Side-chain changes in a minibinder against myoglobin

The target was myoglobin, the oxygen-storing protein of muscle, and the binder was a three-helix design of 87 residues. All structures and binding outcomes here are predictions, with no affinity measurements behind them.

Target sequence: MGLSDGEWQLVLNAWGKVEADVAGHGQEVLIRLFTGHPETLEKFDKFKHLKTEAEMKASEDLKKHGNTVLTALGGILKKKGHHEAEVKHLAESHANKHKIPVKYLEFISDAIIHVLHAKHPSDFGADAQAAMSKALELFRNDMAAQYKVLGFHG

Starting binder sequence: NNEEENERDVEEIRILSRMFREELERLERTEDREERNRIQDRMEEYAERVMLILDRMAERGAGESPDRREGFVNYLEIVPQLIFGIQ

Predicted starting complex, target first:
Amino acid sequence: MGLSDGEWQLVLNAWGKVEADVAGHGQEVLIRLFTGHPETLEKFDKFKHLKTEAEMKASEDLKKHGNTVLTALGGILKKKGHHEAEVKHLAESHANKHKIPVKYLEFISDAIIHVLHAKHPSDFGADAQAAMSKALELFRNDMAAQYKVLGFHG
Amino acid sequence: NNEEENERDVEEIRILSRMFREELERLERTEDREERNRIQDRMEEYAERVMLILDRMAERGAGESPDRREGFVNYLEIVPQLIFGIQ
């Protein structure tokens, strides 16, 4: 089930807040991900030596990576759900080598919502939060459905 | 003109995407931590350049062009590797 035009407007307005400081938002998203799900940190050779949140905050490599991740997700959100053909191609392309764990998409989605709420407490309201959660879930569900069609049980 | 610029842009994306994939294959065969970090740094740089090219195409009004769509497909092949730490 897709989003209404009004829901997409809420999503893109909220993402506009991210775009004012993509690196700062990305840094906080990755820190939230790594502290809440330490097993994800172990998969990043560049970051697995970071033992404390203070070390994570001081890492320029982590902040740069956060900028890259959020820029990538922003490009997907700006398609407003019209990513089906591209997602199908992605799933087909990854059938042989590069499976994306759907639960990790859920983890980063939750981190994004948390960071938006934390950094914009007076103007990221319940409607915007619900719309953003719905948009990220749409992408996750489209990816999961394409993997299931291709016979992956992940 | 815009069509010629779009064609040059998508060709650059193809090259960057190939370089990204070649580094990924190299990473799979590399055990040294510092060399792995350098490979990952280059992969991230290539992905950032692809994103910049896609933005420039969209600013030129090529957002729905076949060239930008092809570029975006290449981009989506890269995104999971960045998000999940190139596993």
């Amino acid at each position: 089930m897709g989003l209404s035009d009004g829901e997409w407007q809420l999503v893109l307005n909220a993402w506009g807040k991210v775009e004012a400081d993509v690196a700062g938002h990305g840094q906080e998203v990755l820190i939230r991900l790594f502290t809440g799900h330490p097993e994800t940190l172990e998969k990043f050779d560049k970051f697995k030596h970071l033992k404390t949140e203070a070390e994570m905050k001081a890492s320029e490599d982590l902040k740069k990576h956060g900028n890259t991740v959020l820029t990538a997700l922003g490009g997907i959100l700006k398609k407003k759900g019209h990513h089906e053909a591209e997602v199908k191609h992605l799933a087909e392309s990854h059938a042989n080598k590069h499976k994306i764990p759907v639960k990790y998409l859920e983890f980063i989605s939750d981190a994004i919502i948390h960071v938006l709420h934390a950094k914009h407490p007076s103007d990221f309201g319940a409607d915007a939060q619900a719309a953003m959660s719905k948009a990220l879930e749409l992408f996750r569900n489209d990816m999961a459905a394409q993997y299931k069609v291709l016979g992956f049980h992940g | 003109n815009n069509e010629e610029e779009n064609e040059r842009d998508v060709e650059e994306i193809r090259i960057l995407s190939r370089m990204f994939r070649e580094e990924l294959e190299r990473l799979e065969r590399t055990e040294d931590r510092e060399e792995r970090n350098r490979i990952q740094d280059r992969m991230e740089e290539y992905a950032e350049r692809v994103m910049l090219i896609l933005d420039r195409m969209a600013e030129r009004g090529a957002g729905e062009s076949p060239d930008r769509r092809e570029g975006f497909v290449n981009y989506l092949e890269i995104v999971p590797q960045l998000i999940f730490g190139i596993q």

The starting design met the target mainly through helices 2 and 3. Helix 3 supplied most of the nonpolar contact: its L76 lay against target I76, E86 and L90, its I83 against target V69 and L73, and its F84 against target I100, Y104 and L105. Helix 2 made more polar contacts, including salt bridges to target D45 and K46 and hydrogen bonds to target H65 and T68. Each step was made from, and compared with, the best design so far, called the template.

Step 1. The changes were R36→E/D41→A/F84→E. In helix 2, R36 and D41 had formed salt bridges with target D45 and K46, while F84 in helix 3 had rested on target I100, Y104 and L105. The binder's predicted grip loosened, and the template was kept. The variant could not be placed reliably. Lost charge pairs and a carboxylate in a nonpolar patch were both plausible causes.

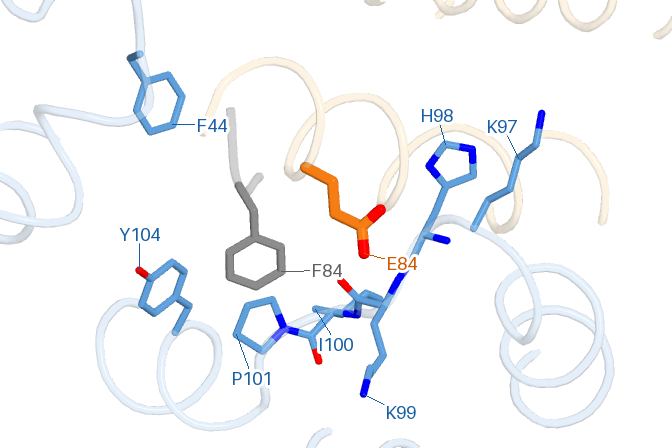
F84→E laid onto the template's pose near target F44, I100 and Y104, with the old side chain gray, the new one orange and target residues blue. Only one of the repeated predictions is pictured each time, with dashes for its possible hydrogen bonds; the text follows the consensus of the predictions, so the two can differ.

Step 2. Next came N37→E/P80→I/Q87→S. Binder N37 had grazed target K46, P80 in helix 3 had lain against target L90 and I100, and the terminal Q87 had touched target K43. Against the template, the variant lost on predicted affinity and was dropped. No dependable binding mode emerged, so contacts could not show which change mattered.

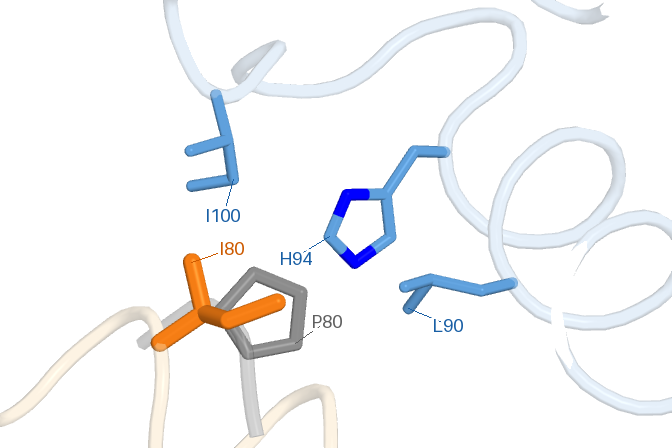
P80→I beside target L90, H94 and I100.

Step 3. L76→K replaced the helix 3 leucine that had sat against target I76, E86 and L90. This sequence was predicted to bind more loosely and was set aside. Its position on the target was uncertain. Although target E86 offered an opposite charge, lysine probably suited the neighbouring nonpolar side chains poorly.

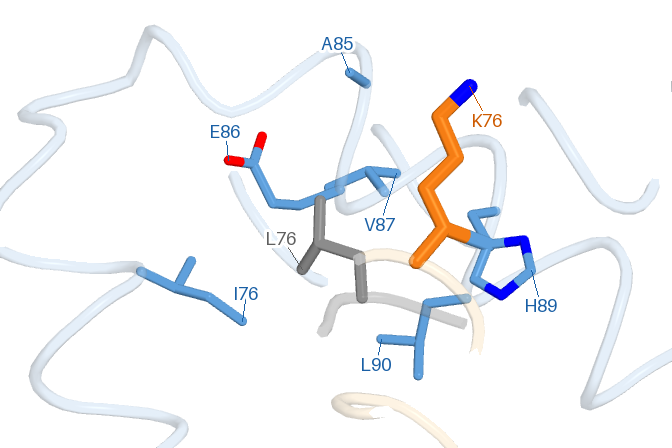
L76→K among target I76, E86, V87 and L90.

Step 4. R36→Y/D41→L/Q87→R altered the binder residues that had paired with target D45 and K46 and touched target K43. Modelled target engagement was reduced, so the template stayed. No trustworthy contacts could be read. Neither tyrosine nor leucine can keep a salt bridge, and arginine may have been repelled by target K43, but these effects were not separated.

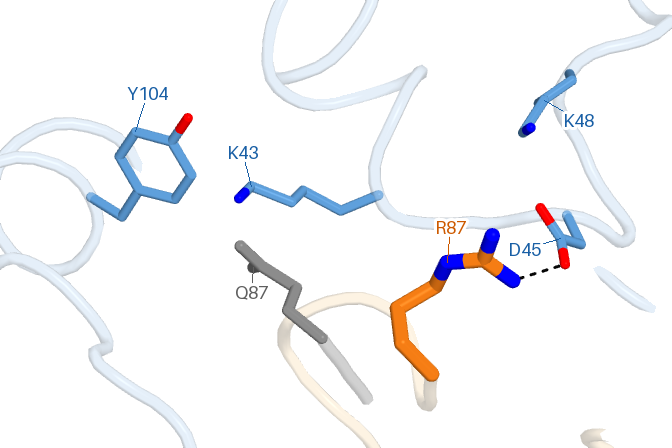
Q87→R near target K43, D45, K48 and Y104.

Step 5. L82→E changed a helix 3 residue that had leaned on target T68 and made a backbone hydrogen bond with target H65. In predicted binding, the advantage went to the template. The variant found no convincing placement. A side-chain swap need not break a backbone bond, so the likelier cost was trading nonpolar packing for a charge that prefers water.

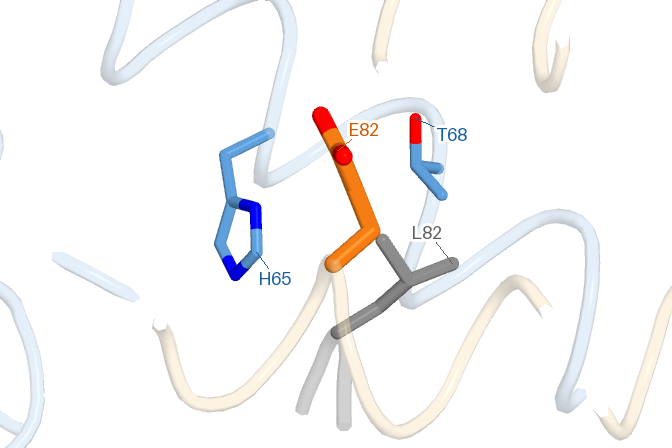
L82→E next to target H65 and T68.

Step 6. The binder was altered by E44→T/L82→R. Both old residues had contacted target H65 and T68, with E44 hydrogen-bonding to the histidine from helix 2. The computed grip weakened, and neither change was kept. The complex was too uncertain to interpret. Taken with step 5, the result suggested that binder position 82 disfavored either charge, though threonine may also have contributed.

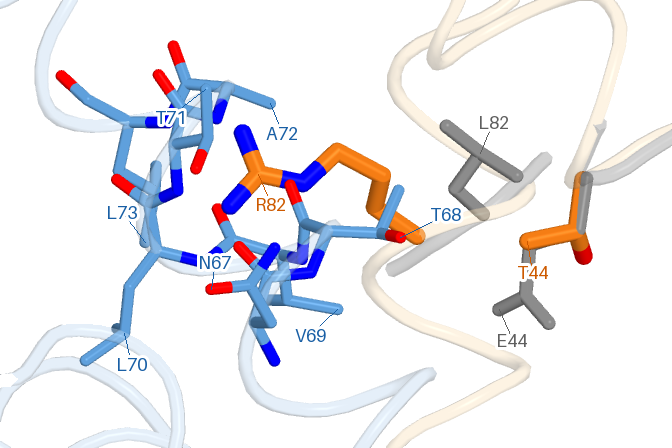
E44→T/L82→R laid onto the template's pose near target T68, V69 and A72.

Step 7. L24→F/E28→N/F84→Q changed two helix 1 residues near target H98, along with the ring that had met target I100, Y104 and L105. The variant lost to the template on expected affinity. It had no well-defined pose. A polar amide was plausibly a poor match for that nonpolar patch, but the helix 1 changes could not be excluded.

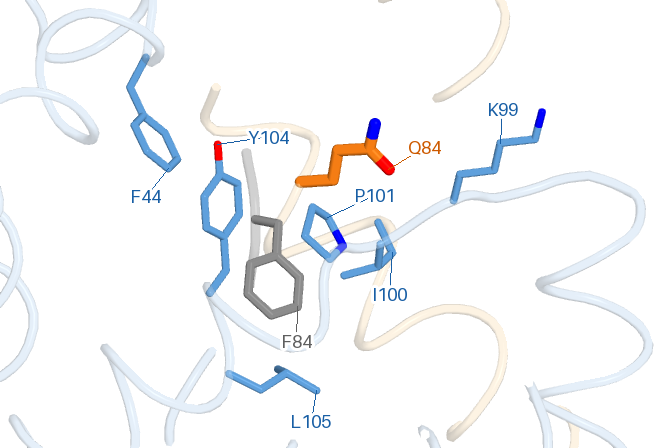
F84→Q among target F44, I100, Y104 and L105.

Step 8. R36→N/D41→N/L76→M neutralized the binder's partners for target D45 and K46 and replaced the leucine beside target I76 and L90. The sequence was modelled as binding more loosely and was not carried forward. Its placement was unresolved. Methionine preserves nonpolar character, so its different shape or the missing salt bridges may have been responsible.

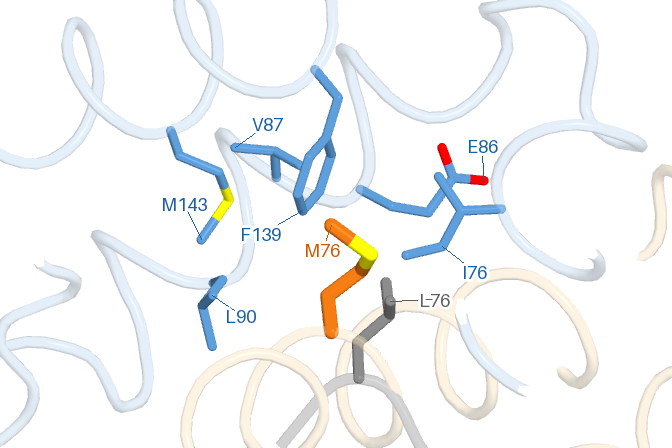
L76→M with target I76, L90, F139 and M143.

Step 9. F72→D/L82→K/F84→L fell entirely in helix 3. Binder F72 had covered target G75, I76, K79 and E86, L82 had met target T68, and F84 the patch around target Y104. Predicted engagement fell, leaving the template in place. No reliable complex resulted. Putting charges on a largely nonpolar binding face was a likely cost, and the leucine could not be judged separately.

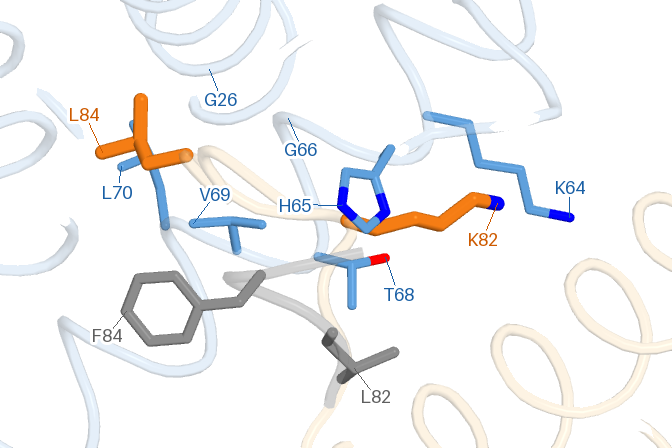
L82→K/F84→L laid onto the template's pose near target K64, H65, T68 and V69.

Step 10. The changes were E28→I/E48→Y/L76→I, one per helix. Binder E28 had brushed target H98, E48 had hydrogen-bonded to target T68, and L76 had met target I76, E86 and L90. The binding prediction favored the template. With the variant's position in doubt, contacts offered no explanation.

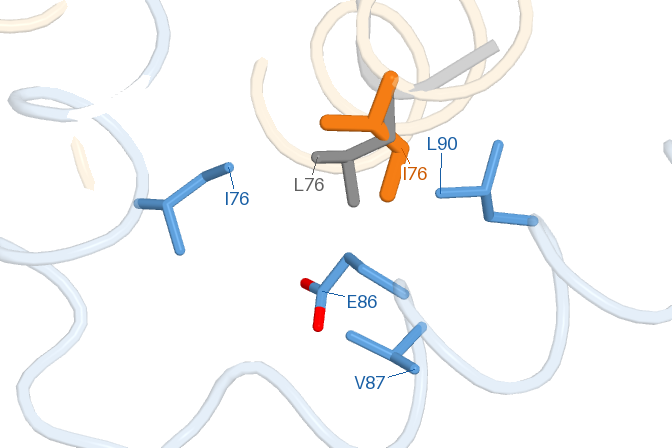
L76→I laid onto the template's pose beside target I76, E86, V87 and L90.

Step 11. E48→Y/F84→V replaced the glutamate bonded to target T68 and the ring against target I100, Y104 and L105. The predicted grip stayed about the same, and the template was retained. Binder Y48 only skimmed target N67 and T68, while V84 still reached target I100 and Y104. Binder I83 gained contact with target I108, but L76 and P80 lost theirs with target L90. A smaller nonpolar residue thus seemed tolerable at binder position 84, at least in this pairing.

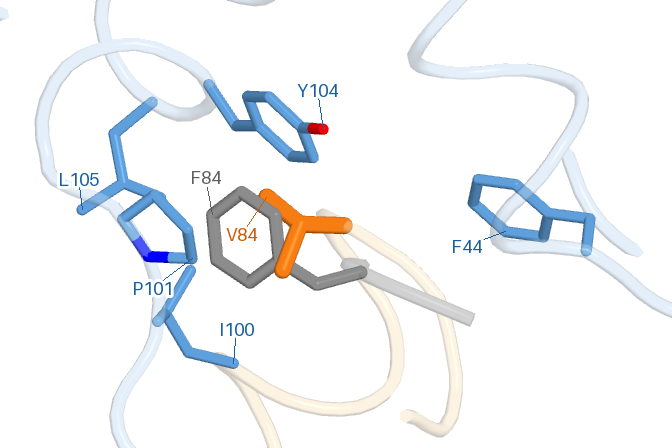
F84→V among target F44, I100, Y104 and L105.

Step 12. R68→F changed a helix 3 arginine that had made no lasting contact with the target. The variant won on predicted affinity by a wide margin and became the template. Binder F68 only grazed target K79 and H83, but the whole binder shifted. Its D55 gained a salt bridge with target K79, V73 met target L90, and Y75 met target I76, while helix 2 lost its links to target D45 and K46. The ring's own contacts seemed too slight to explain the gain, which probably came from the new seating.

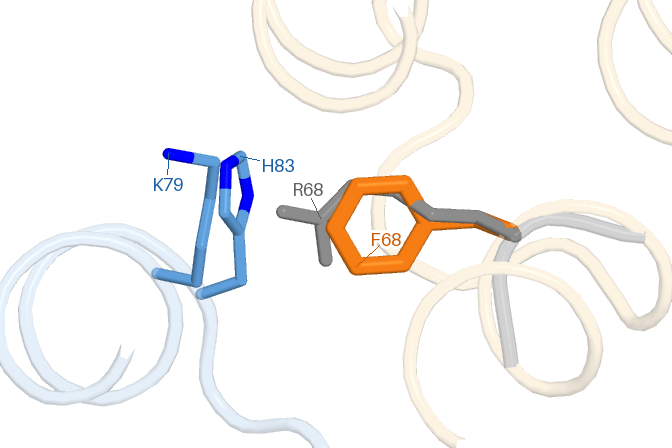
R68→F near target K79 and H83, with the preceding binder laid onto the variant's pose.

Step 13. R36→K/E48→F changed two helix 2 residues that lacked steady contacts in the shifted template. The sequence was predicted to bind far more tightly, and both changes were carried forward. Binder K36 restored a salt bridge to target D45, F48 settled against target T68, T71 and A72, and P80 gained contact with target L105. The methyl groups of threonine and alanine plausibly suited a ring better than a carboxylate, though neither change was tested alone.

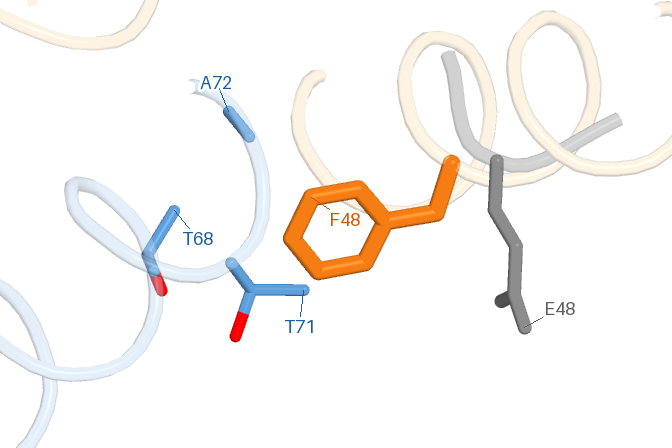
E48→F beside target T68, T71 and A72.

Step 14. The changes were R21→F/V73→A/L76→I. In helix 1, R21 had lacked a stable partner; in helix 3, V73 had lightly touched target L90 and Q146, and L76 had rested on target I76 and F139. Modelled engagement improved, making this the template. Binder F21 lay against target H94, and the new isoleucine against target F139 and D142. Binder A73 tucked against target E86, V87 and L90, with a backbone hydrogen bond to target Q146. Binder R18 and E25 gained salt bridges to target E92 and K97, and G63 a backbone bond to target H83, while binder E28 and F68 lost contact with target H98 and H82. The smaller alanine may have allowed a closer approach as the ring engaged helix 1, but the credit could not be divided.

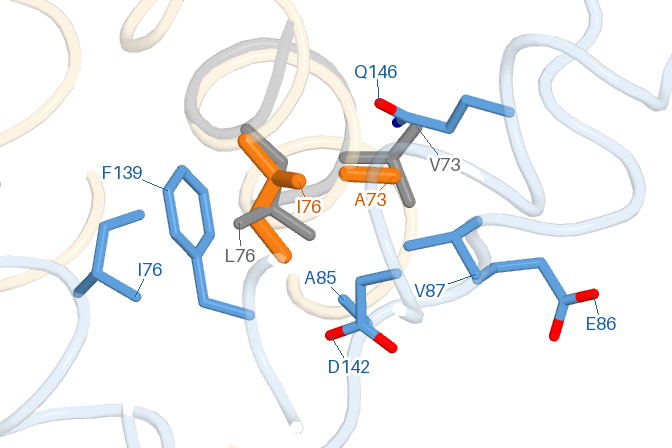
V73→A/L76→I among target E86, V87, F139, D142 and Q146.

Step 15. Y75→E replaced a helix 3 tyrosine that had covered target G75 and I76 and hydrogen-bonded to the backbone of target A72. In predicted binding, the template held a large advantage and was kept. The glutamate made no steady contact, the binder shifted, and salt bridges to target E92, K97 and K64 disappeared. Tyrosine offers both a flat ring and a hydrogen-bond donor, and that combination probably helped hold the whole binder in position.

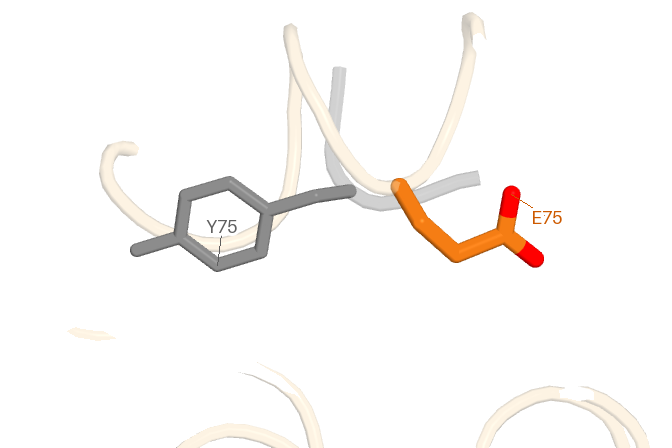
Y75→E, with the preceding binder laid onto the variant's pose.

Step 16. The binder was altered by R69→Y/P80→I, both in helix 3. R69 had lain along target E84 and A85 and bonded backbone to backbone with target E86; P80 had nestled among target I100, L105, F139 and M143. The predicted grip loosened greatly, and the template stayed. Binder Y69 met target K88 and H89 instead, and I80 kept only target I100 and M143. Salt bridges to target E92 and K64 and the backbone bond to target H83 were also lost. Compact proline may have fitted better than isoleucine, consistent with step 2, but P80→I was never isolated.

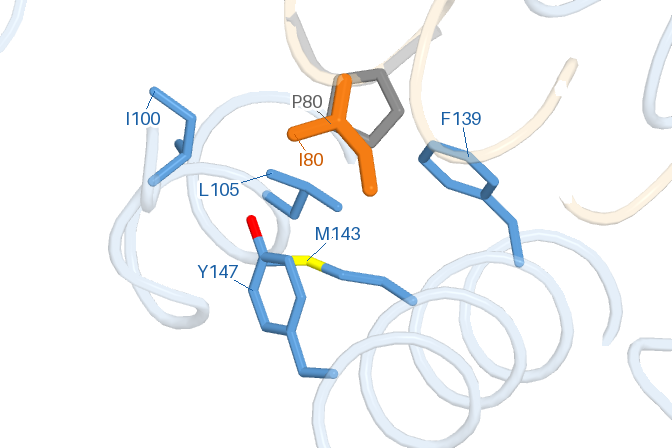
P80→I among target I100, L105, F139, M143 and Y147.

The best design overall came from step 14. It carried R21→F/R36→K/E48→F/R68→F/V73→A/L76→I and was predicted to bind far better than the start, with a confidently modelled interface.

Final binder sequence: NNEEENERDVEEIRILSRMFFEELERLERTEDREEKNRIQDRMEEYAFRVMLILDRMAERGAGESPDFREGFANYIEIVPQLIFGIQ

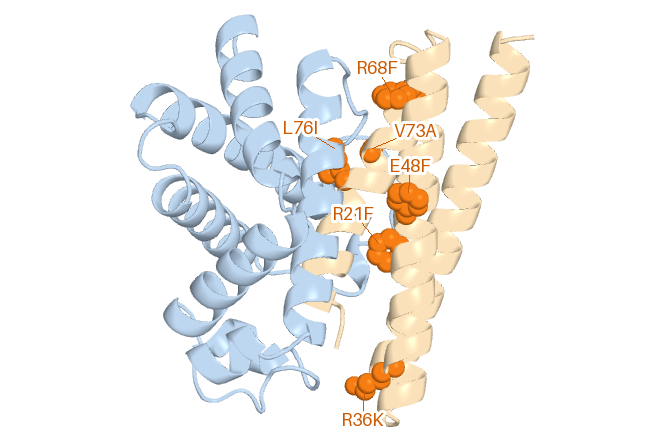
The final complex, with the target pale blue, the binder pale orange and side chains that differ from the start shown as orange spheres.

Against this target, the predictions favored a largely nonpolar face on binder helix 3. Its F72 and Y75 covered the region around target I76, with the tyrosine also bonding to the target backbone. Binder I76, V79 and P80 gathered around target F139, L82 and I83 lay along target T68 and V69, and F84 reached target L33, F44, I100, Y104, L105 and I108. Phenylalanine at binder position 68 was the only change shown to improve predicted binding alone. Alanine at binder position 73 and rings at 21 and 48 were favored only within combinations, and F48 was not among the final design's steady contacts.

Around that core, the predictions favored complementary charges: binder R18, E25, K36 and D55 paired with target E92, K97, D45 and K79, and binder D41 and E44 with target K64. Binder E77 and Q81 added hydrogen bonds to the target loop from S93 to H98. The clearest things to avoid were charges in place of helix 3 packing residues, namely glutamate at 75 or 82 and lysine at 76. With less certainty, because they always came with other changes, the predictions also disfavored polar side chains at binder position 84 and isoleucine in place of P80.